Tuning a nanobody against a bacterial acetyltransferase

The target is a bacterial acetyltransferase: MKLSPLPPPSLANKLKRFVWSLAWVFLYRPTPSMMHGWRCFLLRCFGADIRKGAHPYPSARIWAPWNLVMLEDSCLGPNTDCYNAAKVTLGKRAIVSQKAYLCTPSHTIDDSFTLVGAPIHIDDFAWVAARAMVGPGVTINRGAVVGAGAVVTKDVAPGKIVAGNPAREVSESALGQSDGAITRQADR

The starting binder is a nanobody: QLQLVESGGGLVQAGGSMRLSCAASGFLSDDPVGWHRQAPGKQRELVAKIYDRDTIYDDSVKGRFTISRDNTKNTVYLQMNSLKVEDTAVYYCAALVDGGVDYELYWGQGTQVTVSS

The site includes the target's loop residues I95, F125, W127 and I161, which offer hydrophobic surface, along with polar S97 and Q98 and charged D73, R93 and R142. The nanobody meets them with all three CDR loops and part of its framework. Numbering runs sequentially along each chain, with no antibody scheme.

All structures and effects here are computed, not measured, and real binding may differ. Each variant is built on and compared with the incumbent, the best design so far.

In CDR3, Y103 rests against the target's C75, I95 and S97, with a backbone hydrogen bond to Q98. Does Y103S strengthen, weaken or preserve binding? It weakens it greatly, by this estimate. No reliable pose emerges, perhaps because serine is too small and polar for this patch.

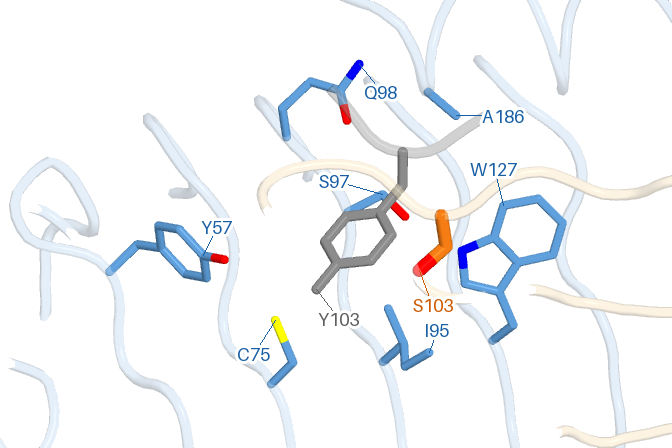
Y103S, with the old side chain gray, the new one orange and target residues, including C75, I95, S97 and Q98, blue. Each close-up shows one of several predicted models, with close polar atoms joined by dashes; only those that persist from model to model count as bonds in the text.

In CDR2, D52 forms a salt bridge with target R93. Is predicted binding gained or reduced with D52F? Sharply reduced. The nanobody cannot be placed with confidence, and a bulky aromatic ring may be a poor match for these charged surroundings.

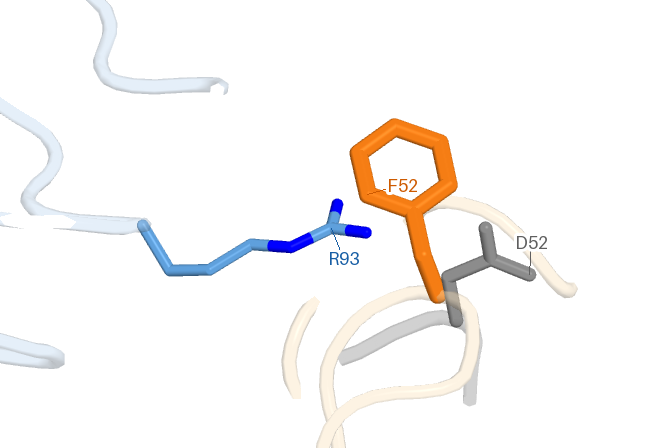
D52F beside target R93, with the variant laid onto the earlier pose.

Also in CDR2, I56 lies against the target's F125 and R142. Should I56K go into affinity maturation? No; it is predicted to undermine binding badly. The nanobody takes a different pose, where K56 only grazes target P158. Lysine probably brings unwelcome positive charge near R142 while giving up hydrophobic packing.

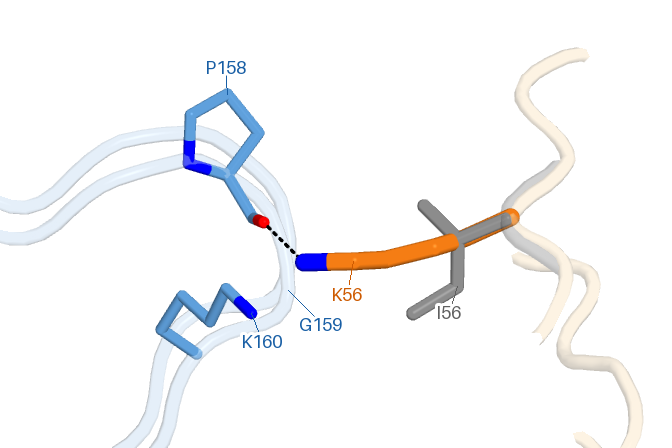
I56K near target P158, G159 and K160, with the old binder laid onto the new pose.

What is the best estimate for I56L, at that same contact with F125 and R142? It strengthens predicted binding, and this variant becomes the incumbent. Leucine keeps both partners, so its different branching may simply fit them better.

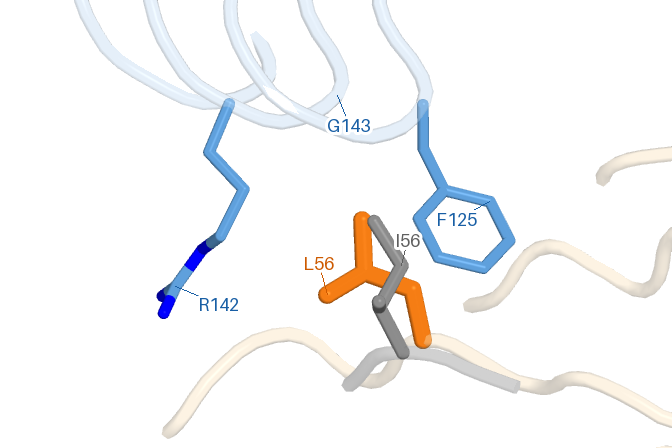
I56L with target F125, R142 and G143.

D52 pairs with target R93, while in CDR3, L96 touches the target's I95 and W127, and D102 its Q98. Is binding gained or reduced with D52G/L96R/D102E? Reduced, the prediction says. In a different pose, G52 skims target F125, R96 meets target V145 and hydrogen-bonds to the G143 backbone, and E102 meets target W127 and bonds to the A186 backbone. Putting charge at hydrophobic position 96 may hurt, but the three effects cannot be separated.

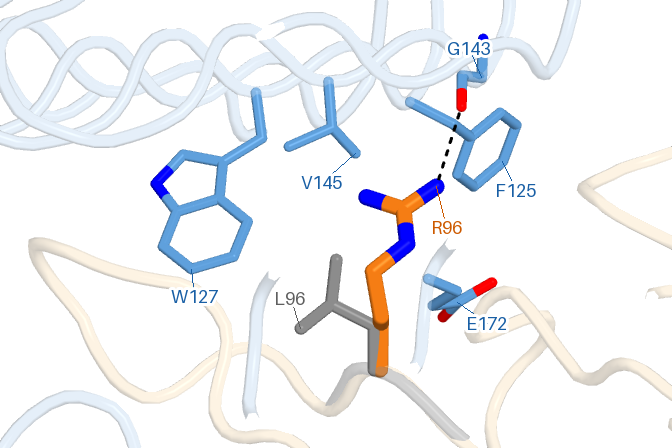
L96R near target W127, G143 and V145, with the old binder laid onto the new pose.

In CDR1, P32 sits against the target's I95 and W127. Is P32R worth carrying forward? No; modelled binding falls steeply. Arginine contacts target R93 and I95 and hydrogen-bonds to the backbones of D73 and R93, but the pose shifts. The binder's K49, Y51 and D52 lose their respective contacts with W127, I95 and R93, suggesting that the long side chain dislodges CDR2.

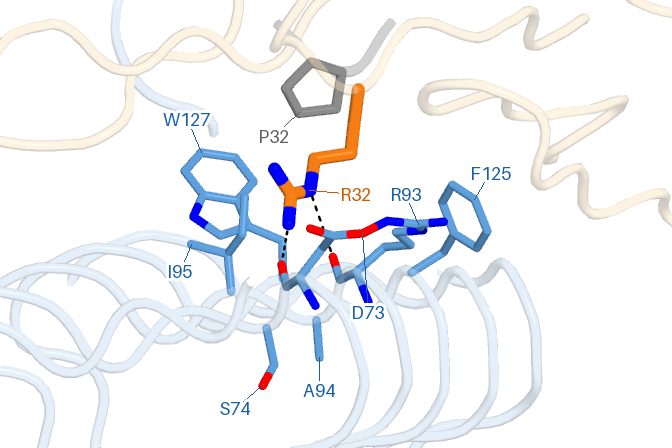
P32R with target D73, R93, I95 and W127.

The binder's Y51 leans on target R93 and I95, L96 on target I95 and W127, and Y103 on the patch around target S97. How is Y51E/L96V/Y103N expected to affect binding? It weakens it severely, by this estimate, leaving no dependable pose. All three substitutions trim nonpolar surface around I95, a plausible shared cause, though none can be singled out.

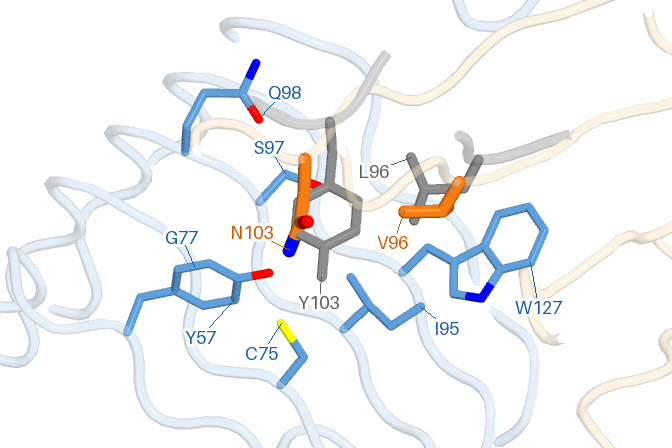
Y103N and L96V with target I95, S97, Q98 and W127.

Does P32M, replacing the proline against I95 and W127, gain or lose binding? It loses predicted binding. M32 touches target F125 in a shifted pose. CDR3 picks up contacts with target S97 and W127, but the binder's R44, K49 and Y51 come away from I161, W127 and I95. Compact proline seems to seat the interface better than either longer residue.

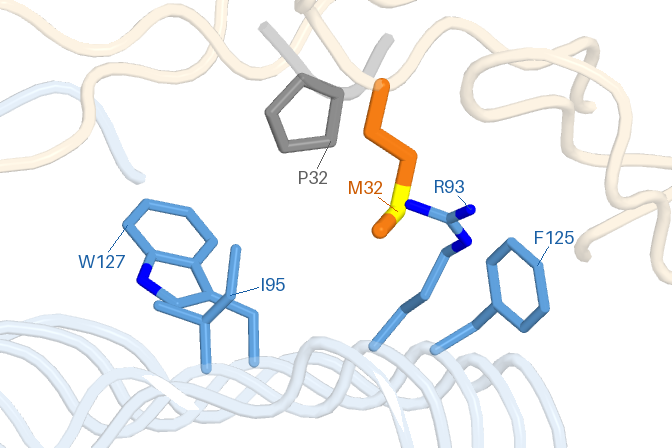
P32M with target R93, I95, F125 and W127.

E104 in CDR3 only brushes target Q98. Should E104M go into affinity maturation? No; it is expected to undermine binding. Methionine makes the same glancing contact, so the contacts do not explain the loss.

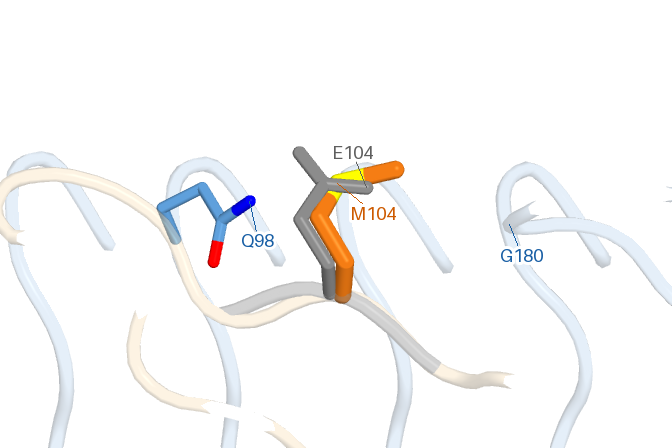
E104M with target Q98 and G180.

The binder's D98 hydrogen-bonds to target Y57. Does D98P strengthen, weaken or preserve binding? It weakens it, as modelled. The pose changes, leaving proline in faint contact with target R93 and I95. Both the missing hydrogen bond and a constrained CDR3 backbone could contribute.

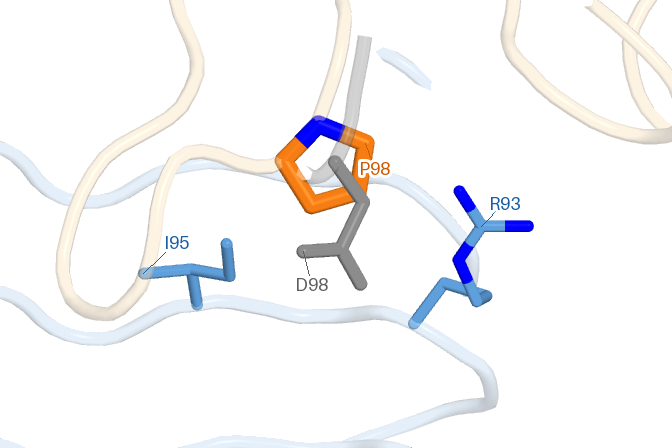
D98P near target R93 and I95, with the old binder laid onto the new pose.

G34 in CDR1 lies just within reach of target W127. Is predicted binding gained or reduced with G34W? Greatly reduced. No convincing pose is found, probably because there is no room for so large a ring.

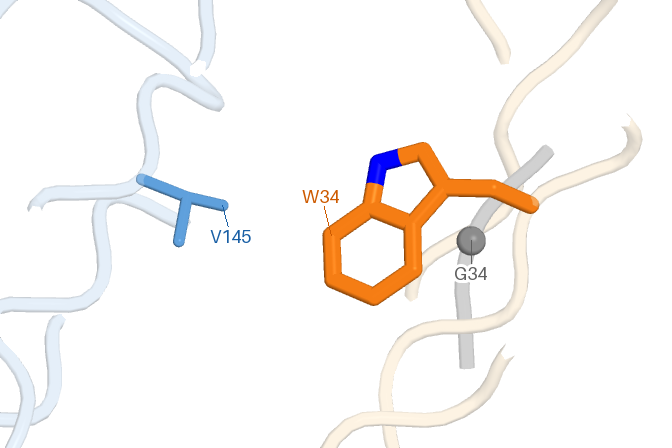
G34W with target V145.

D52 pairs with target R93, Y103 contacts target C75, I95, S97 and Q98, and E104 grazes that same Q98. Should D52K/Y103V/E104D be carried forward? Yes; it is predicted to boost binding and becomes the incumbent, with I56L retained.

K52 now rests against target D73. V103 sits on target S97 and makes backbone hydrogen bonds to S97 and Q98, while D104 also hydrogen-bonds to Q98. Elsewhere, the binder's A94 gains contact with target W127 and its L105 with target A129, and its D54 no longer lies near the like-charged D73. Better charge matching and a closer CDR3 fit may both help, though this variant alone cannot divide the credit.

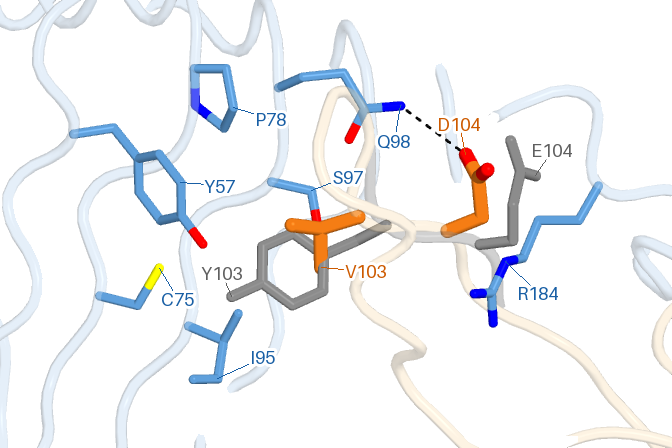
Y103V and E104D with target C75, I95, S97 and Q98.

G34 skims target W127, L56 meets target F125 and R142, and L96 covers target I95 and W127. What is the best estimate for G34L/L56V/L96F? Much weaker predicted binding, with no trustworthy pose. Crowding around W127 is one possibility and poorer packing by valine another.

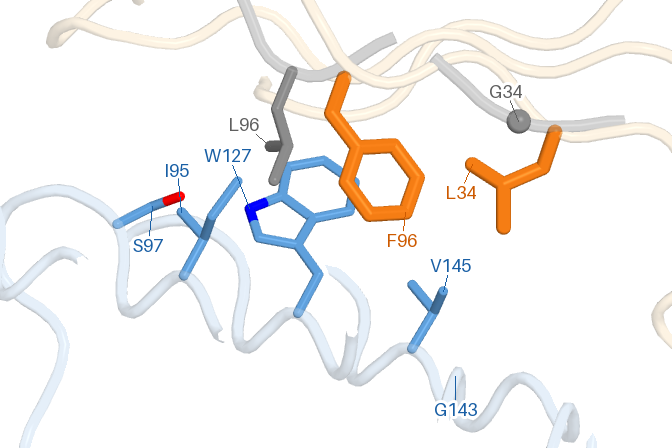
L96F and G34L with target I95, W127 and V145.

In CDR2, D54 forms a salt bridge with target R93 and also touches F125. Is binding gained or reduced with D54N? Heavily reduced, in the prediction. The pose shifts, N54 lands against target V151, and the binder's A94 leaves W127. Asparagine is nearly the same size as aspartate, which points to the negative charge as the important feature.

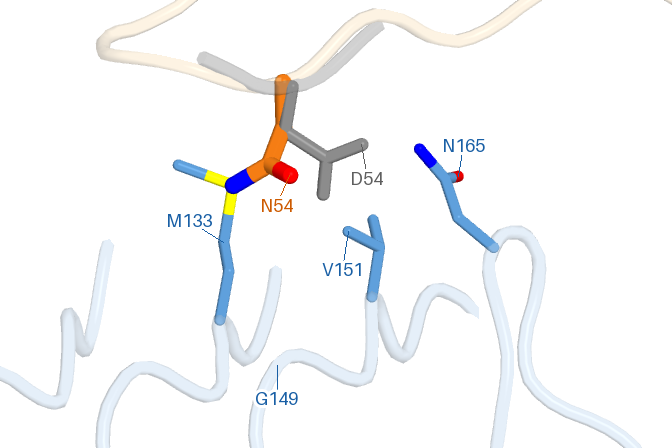
D54N near target M133, G149, V151 and N165, with the old binder laid onto the new pose.

K52 lies against target D73. Should the reversion K52D go into affinity maturation? No; it lowers predicted binding. Aspartate finds no stable partner, and the binder's D54 loses contact with target F125. This isolates a benefit from lysine in the incumbent, probably because it suits the acidic D73.

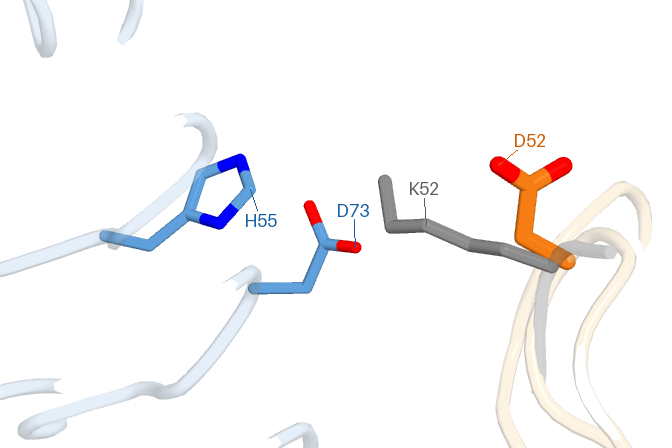
K52D with target H55 and D73.

T55 in CDR2 makes only marginal contact with target F125. Does T55M strengthen, weaken or preserve binding? It roughly preserves it, by this estimate, and the incumbent stays. Methionine is just as peripheral, so this side chain likely contributes little.

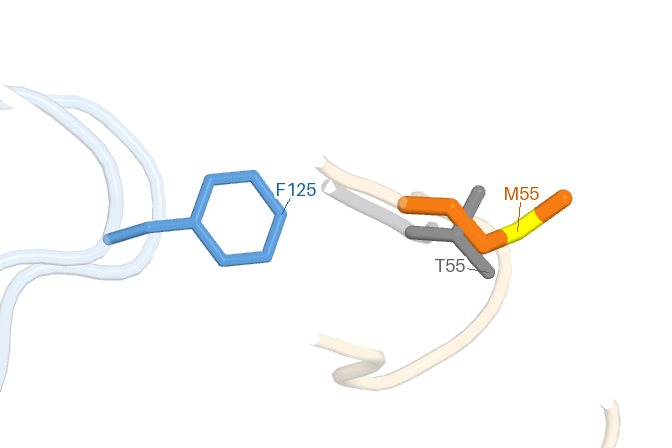
T55M with target F125.

G99 in CDR3 has no consistent partner on the target. Is binding gained or reduced with G99R? Neither; predicted binding is about unchanged, and the substitution is left behind. Arginine comes near the target's positively charged R184, apparently at little net cost.

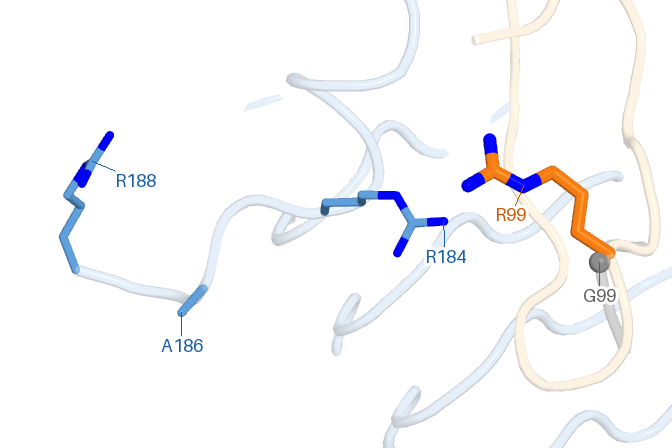
G99R with target R184, A186 and R188.

The best design overall carries D52K/I56L/Y103V/E104D. It has a confidently modelled interface and is predicted to bind far better than the starting nanobody.

Its sequence is: QLQLVESGGGLVQAGGSMRLSCAASGFLSDDPVGWHRQAPGKQRELVAKIYKRDTLYDDSVKGRFTISRDNTKNTVYLQMNSLKVEDTAVYYCAALVDGGVDVDLYWGQGTQVTVSS

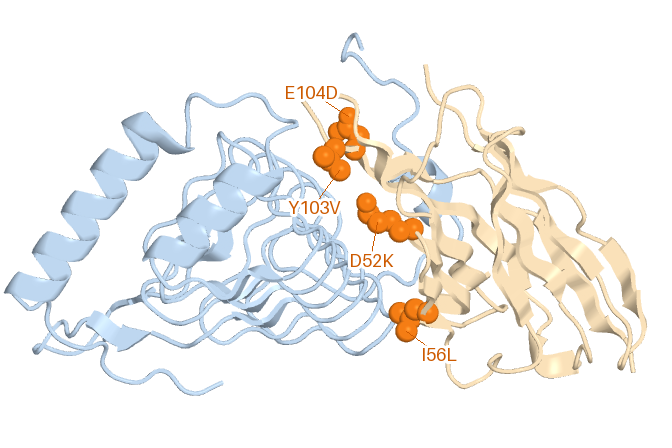
The final complex, with the target pale blue, the binder pale orange and the side chains that differ from the start as orange spheres.

The predictions favor a binder that covers the target's I95, F125 and W127 with closely fitting side chains: proline at 32, tyrosine at 51 and leucine at 56 and 96, although 51 and 96 are varied only in combinations. The binder's K49 also lies against the two aromatic residues, and its framework residues H36, R44 and W107 meet target I161, but none of these is varied.

Around that core, they favor a negative charge at binder position 54 for target R93, lysine at 52 for target D73, and aspartate at 98 for target Y57. Valine at 103 and aspartate at 104, introduced together, appear to suit the target's S97 and Q98. They argue against long side chains at 32, bulk at 34, phenylalanine at 52, a neutral amide at 54, lysine at 56, proline at 98, small polar residues at 103 and methionine at 104.